# Mutating a minibinder against a phage tail terminator family protein

The surface this binder covers is mostly a spread of β-strands and neighbouring loops, where hydrophobic side chains mingle with charged and polar ones. It belongs to a phage tail terminator family protein from Clostridioides mangenotii, and the 65-residue minibinder lays two helices across it.

Target sequence: MINRLIDGISIRLNELFGDDYNIYTETVEQGFKEPCFFIKSLDPSKTQYPNKQSLREYLFDVMYFPESNDTNSEINSVTEDLFEGLEVIELLNGDLKQGIGMHAETVDDKLHFIVNYNVIVRKIEQYENMEALEIYQNIKE

Starting binder: GPTYPSLEALEADFQRRISGIFVLLREAERALRADPSDASRRRVEEVDQQIVEAVHDYSMALLAL

Backbone model:
Amino acid sequence: MINRLIDGISIRLNELFGDDYNIYTETVEQGFKEPCFFIKSLDPSKTQYPNKQSLREYLFDVMYFPESNDTNSEINSVTEDLFEGLEVIELLNGDLKQGIGMHAETVDDKLHFIVNYNVIVRKIEQYENMEALEIYQNIKE
Amino acid sequence: GPTYPSLEALEADFQRRISGIFVLLREAERALRADPSDASRRRVEEVDQQIVEAVHDYSMALLAL
């Protein structure tokens, strides 16, 4: 799932911003070539929650590194495009995933965009006999 | 975890909490640039885990609305 989401985010960033922006998923020894995005997976497996078997969270920090000492205007424009463009992404298998918990913060001329794509697992077992609840809370799995 | 009277209240609390964590992240990232060490890398990881916890708490509260 994590790799499918990374691929989905990468494809969506290319659609929004085009080929002039490099997209990195791992750090590189020589550093990033700006302007670029870096997709960092924040692994929730390092934090144990009592209800983890019912909710699988796939949290990402999508970082934007502008090319120059450029203006707040460019970062603000990218921020707006990310809020709109990453709200729903399409995976290679055609599945649609809705982003939640979105937050943008500029830190030392770098944009951090937090987004969570989650899957509800435990509710499926409880709702197989209660399809009405499945309709409103469940993205078809 | 806390309950919220509305989505607006949940969003406001989430945004306040995560903005506070980003103050810590800025300091951790600056420390890592000044001294690339295991200790400074662990500090960035610790702050990342606070982001994970904040988003998890948001997700659980959202499901409870």

Every structure and binding outcome here comes from computation, not from experiment. Each step mutates the running best, initially the starting binder, and is compared with it.

## Step 1: E29H

Binder E29, on helix 1, forms a salt bridge with target K110 and a hydrogen bond to H112. In the E29H variant, the predicted interaction is preserved, and the running best stays.

The histidine rests on target V107 instead. Binder R26 trades its contact with target D108 for a salt bridge to E105, and binder R30 lets go of D108. The new contacts may offset the lost ones.

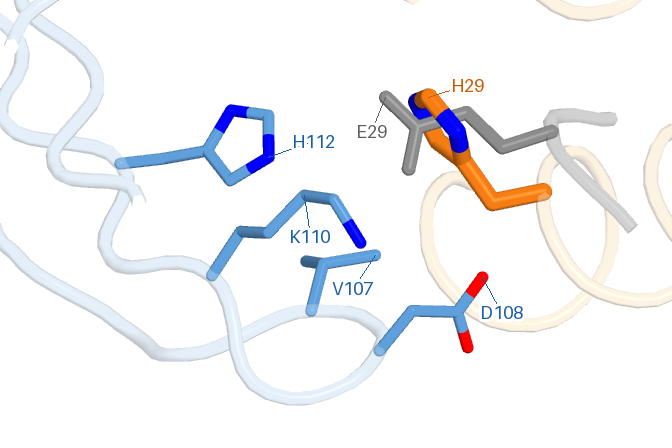
E29H near target V107, D108, K110 and H112, with the old side chain in gray, the new one in orange and target residues in blue. These views use one predicted model apiece and draw its polar contacts as dashes; the description keeps to bonds found in a majority of the models.

## Step 2: R30K

One turn along, binder R30 makes a salt bridge with D108 in a target loop. With R30K, predicted affinity worsens, so arginine stays.

The lysine finds no lasting partner, and binder R26 also leaves D108, although binder L63 picks up target I120. Charge alone seems insufficient here, perhaps because arginine reaches farther and offers more hydrogen-bond donors.

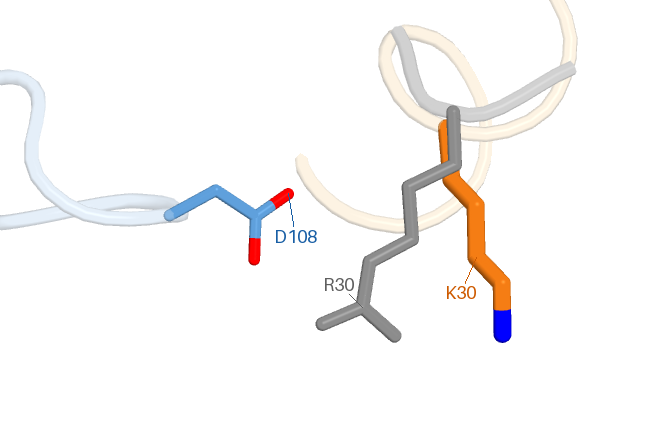
R30K beside target D108.

## Step 3: V52I

Binder V52, on helix 2, sits against target L42, P44 and L59. My read on V52I is that the prediction shows no real difference in affinity. Valine is kept.

Isoleucine holds L42 and L59 but not P44, and binder R26 slips off D108. This greasy patch apparently accepts either branched side chain without rewarding the extra carbon.

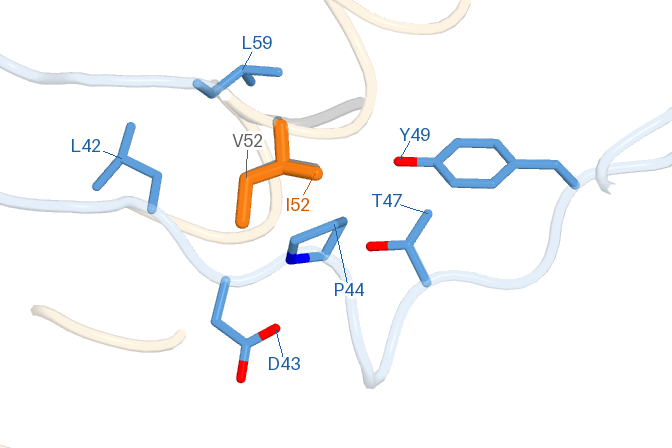
V52I among target L42, D43, P44, T47, Y49 and L59.

## Step 4: H56F

Binder H56 lies against target Y49 and E57 and hydrogen-bonds to the latter. The H56F variant's computed affinity is maintained, and the running best is unchanged.

Phenylalanine covers the same residues without the hydrogen bond, while on helix 1, R30 replaces R26 in packing against target D108. A flat ring may matter more here than the polar link.

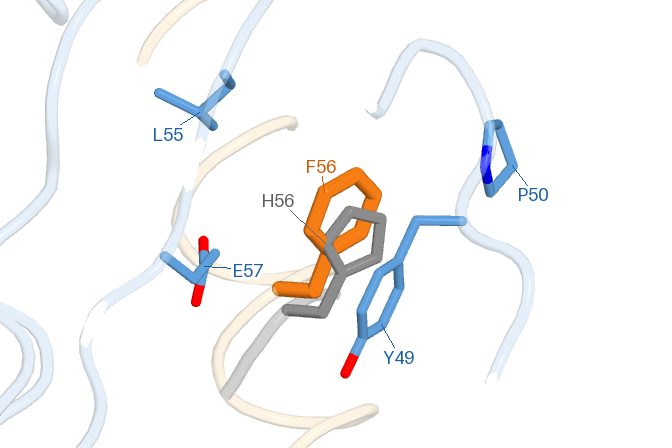
H56F with target Y49, P50, L55 and E57.

## Step 5: Y58H

Binder Y58, on helix 2, covers target G101, where the absence of a side chain lets a ring approach the backbone. Relative to the running best, Y58H is expected to bind about the same, and it is not adopted.

The smaller ring only grazes G101, which suggests that this contact contributes modestly.

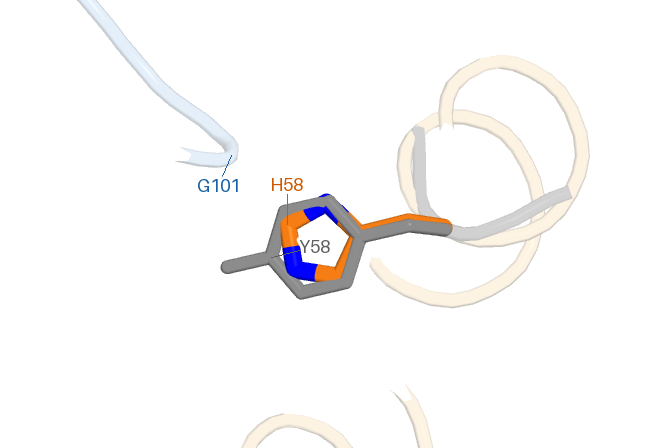
Y58H next to target G101.

## Step 6: R26H/H56V

Binder R26 leans on target V107 and D108, while binder H56 meets Y49 and E57. In the R26H/H56V variant, the modelled interaction is greatly weakened, and both mutations are dropped.

The binder shifts position. Its V56 now lands on target V107 and H112, and its H26 merely brushes S54 and L55. The bridge from binder R30 to D108 disappears, as does the packing of binder D48 and I51 on target L42. Shortening side chains on both helices may undermine the original fit, but I can't divide the blame.

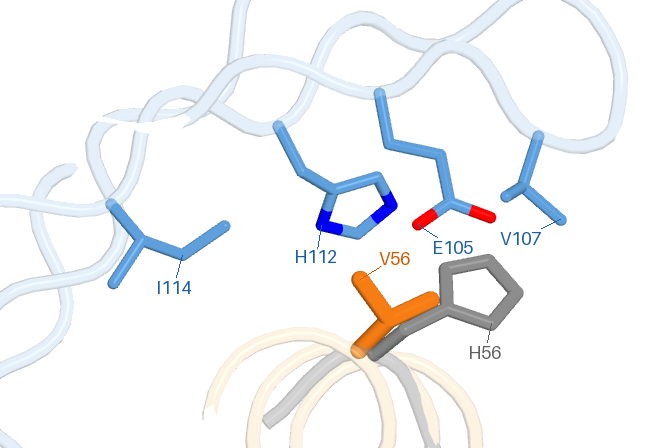
H56V with target E105, V107, H112 and I114, showing the old binder laid onto the new pose.

## Step 7: E29G

This mutation removes the binder side chain that pairs with target K110 and H112. With E29G, predicted affinity falls sharply, and E29 stays.

No reliable binding arrangement emerges, so there are no new contacts to interpret. Since histidine is tolerated, losing the charge is an unlikely explanation by itself. Glycine offers no replacement contact and tends to destabilize helices, and either could matter.

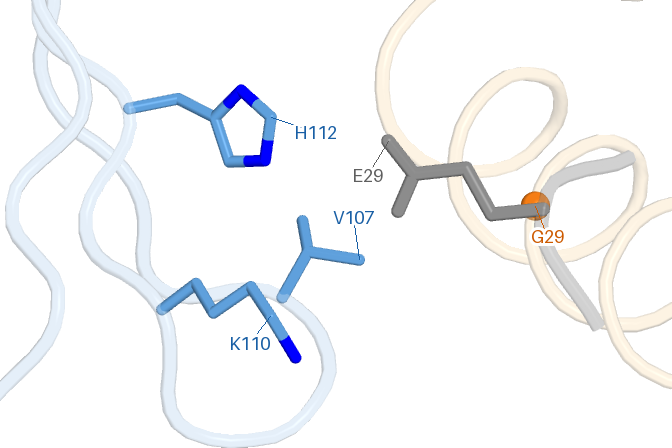
E29G near target V107, K110 and H112.

## Step 8: R26F/Q49Y

Binder R26 rests on target V107 and D108. On helix 2, binder Q49 touches target K46 and hydrogen-bonds to T47. I read the prediction for R26F/Q49Y as a large loss in affinity, and neither mutation carries forward.

Phenylalanine keeps R26's partners, but the new tyrosine hardly reaches T47, and binder R30 loses its bridge to D108. Replacing polar side chains with rings may suit these polar edges poorly, though neither mutation is tested alone.

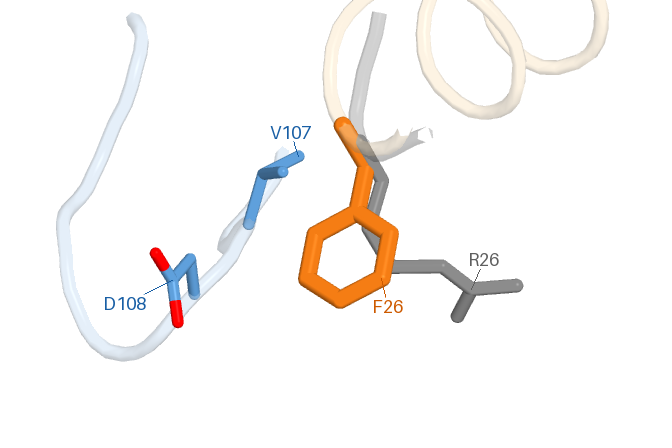
R26F against target V107 and D108.

## Step 9: D48E

Binder D48, on helix 2, forms a salt bridge with target K40 and packs against L42. The D48E variant's predicted affinity increases, making it the new running best.

Glutamate has the same partners, so the contacts alone don't explain the gain. Its extra methylene may allow a more comfortable reach to K40, and glutamate generally favors helices more than aspartate does.

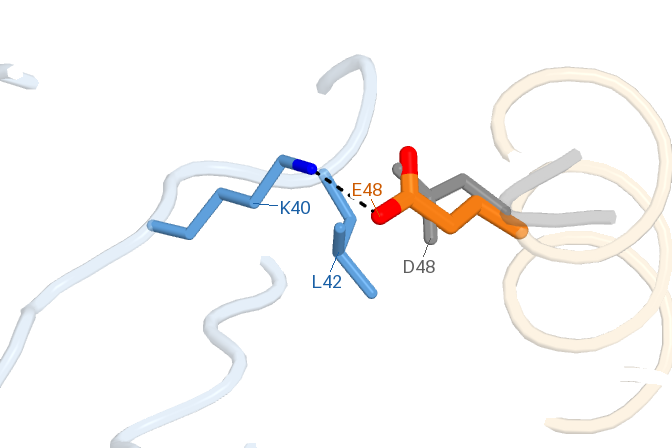
D48E with target K40 and L42.

## Step 10: L63I

Binder L63, near the end of helix 2, has no persistent contact with the target. Compared with the running best, L63I is predicted to bind about equally well, so leucine remains.

Isoleucine reaches target L55, while binder V52 loses touch with L42. One hydrophobic contact may simply be paying for another.

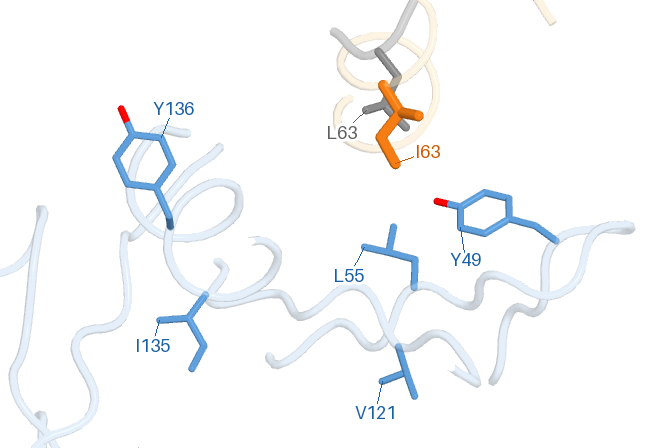
L63I with target Y49, L55, V121, I135 and Y136.

## Step 11: F22H

Binder F22, in the middle of helix 1, nestles among target H103, E105, V107, H112 and I114. In the F22H variant, the computed interaction is severely weakened. Phenylalanine stays.

The prediction no longer settles on a trustworthy complex. Histidine is smaller and more polar, so it probably fails to bury the nonpolar surface around V107 and I114 as well.

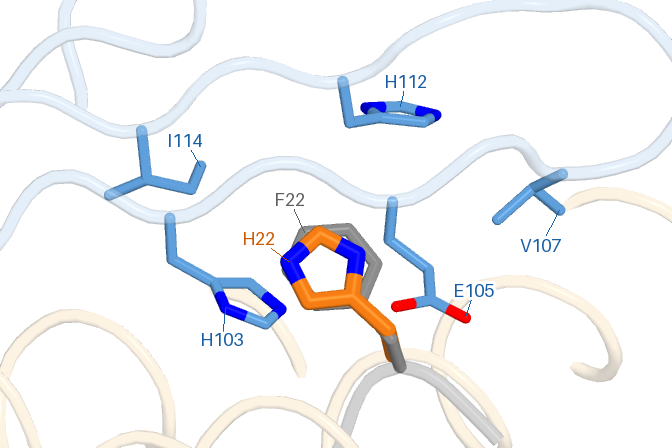
F22H among target H103, E105, V107, H112 and I114.

## Step 12: E11M/R30T

Binder E11, early in helix 1, has no regular target partner, whereas R30 bridges to target D108. With E11M/R30T, predicted affinity is much worse, and the pair is discarded.

Methionine finds no partner either, threonine scarcely meets D108, and binder Q15 loses its hydrogen bond to the target M102 backbone. Together with R30K, this hints that position 30 prefers arginine, although E11M could contribute. The bridge can't be the whole story, since E29H loses it without evident cost.

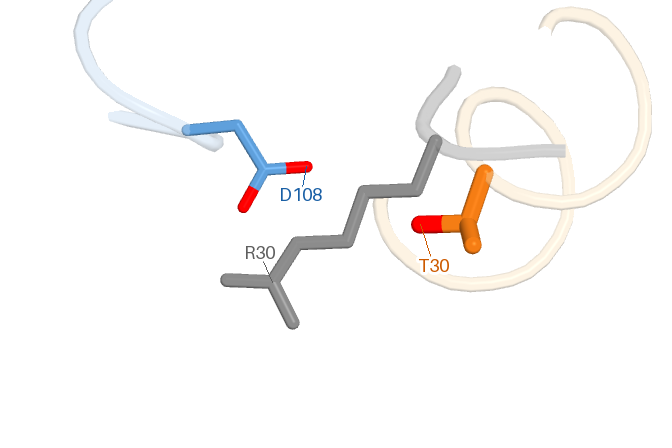
R30T beside target D108.

## Step 13: Q49Y/L62W

In the running best, binder Q49 touches and hydrogen-bonds to target D43, and binder L62 makes no sustained contact. My reading of Q49Y/L62W is a predicted loss in affinity, so neither is retained.

The tyrosine lies on target T47, and the tryptophan spreads over I100, V119 and I135. However, the D43 link is gone, as is binder S59's hydrogen bond to target E57. The added packing may not repay those polar losses. Both variants containing Q49Y fare worse, but each carries a second mutation.

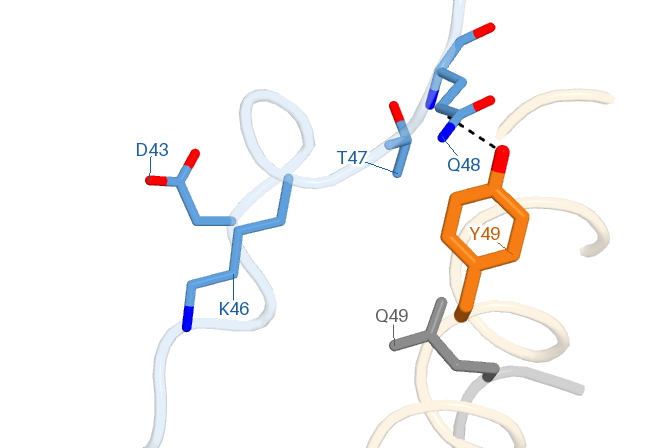
Binder Q49Y near target D43, K46, T47 and Q48.

## Step 14: E48Y/L62R

Binder E48 bridges to target K40 and rests on L42, while binder L62 has no stable partner. The E48Y/L62R variant's modelled affinity increases, and it becomes the running best.

Tyrosine gives up the salt bridge but lies across target K40, L42 and D61, hydrogen-bonding to D61. Arginine settles against target I100. A ring with a polar tip plausibly suits the mixed patch at position 48, and arginine's long stem can cover a hydrophobic residue. Either or both could supply the gain.

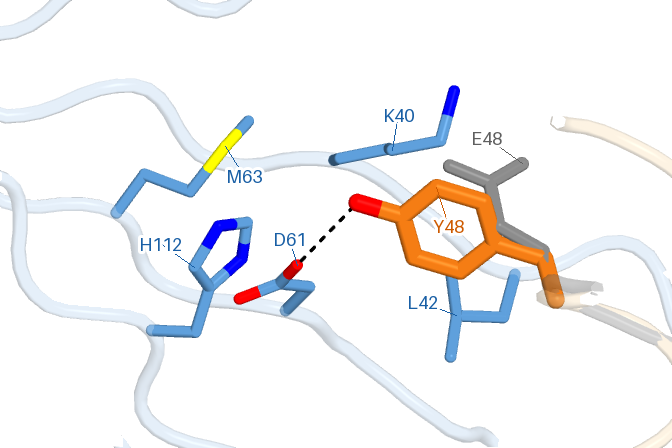
E48Y with target K40, L42, D61, M63 and H112.

## Step 15: Y58F

Binder Y58 now covers both I100 and G101 of the target. Next to the running best, Y58F is expected to bind much the same, and tyrosine is kept.

Phenylalanine retains G101 but loses I100. As with histidine earlier, the position seems indifferent to the exact ring.

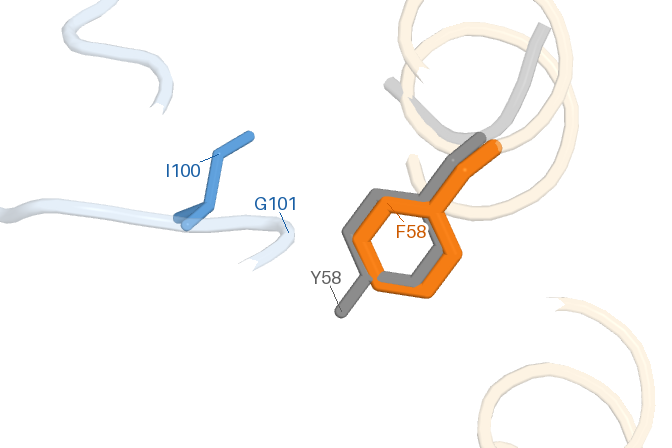
Y58F beside target I100 and G101.

## Step 16: F22H/R26M

Here binder F22 contacts target H103, E105, H112 and I114, and binder R26 rests on V107. In the F22H/R26M variant, the predicted interaction is far weaker, leaving the running best in place.

Methionine preserves the V107 contact, but histidine keeps only E105 and H112, losing H103 and I114. Because F22H also does badly alone, it is the likelier cause. R26M's own effect is unresolved.

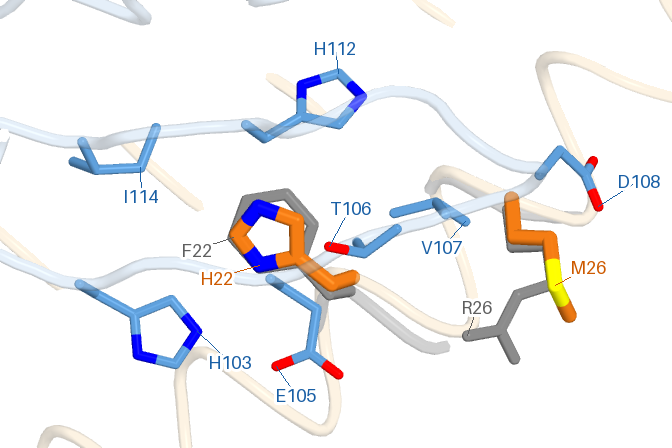
F22H/R26M with target H103, E105, T106, V107, D108, H112 and I114.

## Step 17: Y48K

Binder Y48 spans target K40, L42 and D61, with a hydrogen bond to D61. With Y48K, computed affinity drops steeply, so tyrosine stays.

Lysine makes no durable contact, even with acidic D61 available. Repulsion from target K40 and the loss of ring packing are plausible causes. Aspartate, glutamate and tyrosine all engage K40 and L42 without bringing a positive charge.

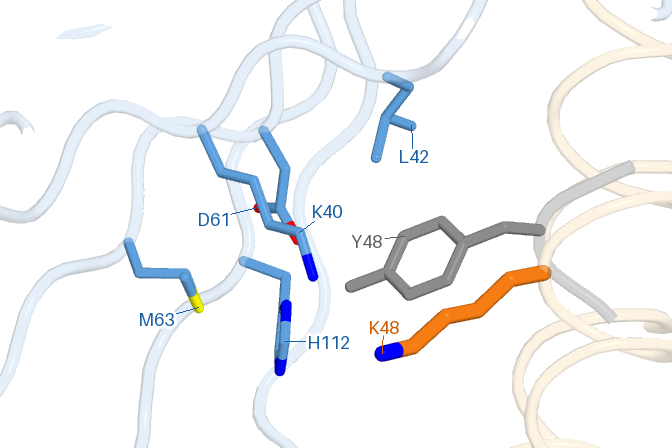
Y48K near target K40, L42, D61, M63 and H112.

## Step 18: D57N/L65Q

Neither binder D57, on helix 2, nor L65, at the chain's end, consistently touches the target. I read D57N/L65Q as no real difference in predicted affinity, and the running best stands.

Both replacements also stay clear of the target, which probably explains the neutral result.

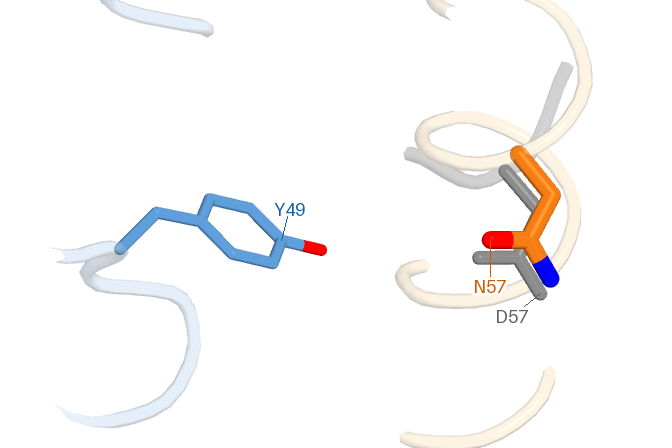
Binder D57N with target Y49.

## The best design and what this target wants

The best design is the one from step 14, differing from the start by D48Y/L62R. Its interface is modelled with confidence, and it is predicted to bind better than the starting binder.

Final binder: GPTYPSLEALEADFQRRISGIFVLLREAERALRADPSDASRRRVEEVYQQIVEAVHDYSMARLAL

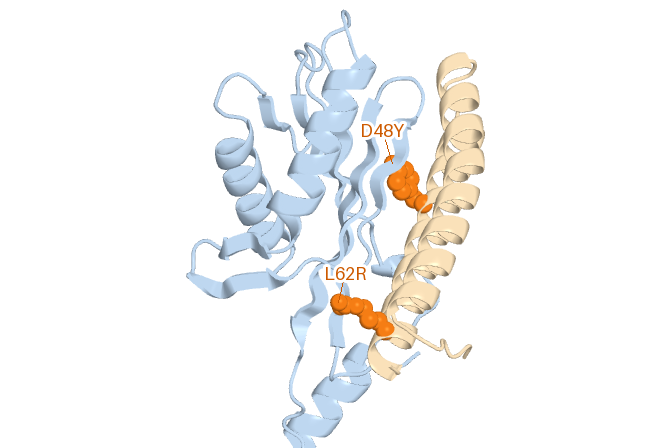
The final complex, with the target in pale blue, the binder in pale orange and the side chains that differ from the start as orange spheres.

On binder helix 1, the predictions favor a hydrophobic ring, F22, over target H103, H112 and I114. They also favor arginine at position 30 facing target D108, and a real side chain at position 29, where glutamate or histidine serves. Binder F14, Q15, I18, S19 and R33 make further contacts along this side, but their preferences are untested.

On helix 2, position 48 is favored to engage target K40 and L42. Glutamate improves on aspartate, and the best design pairs tyrosine, which also reaches D61, with R62 on target I100. Binder position 52 accepts valine or isoleucine against L42 and L59, while positions 56 and 58 tolerate each of the rings tried.

The predictions argue against histidine at binder position 22, glycine at 29, and lysine at 30 or 48. Replacing R26 or Q49 deserves caution, though that evidence comes only from paired mutations. Extra hydrophobic contact near the binder's C-terminus brings no predicted gain in the variants that lose contacts elsewhere.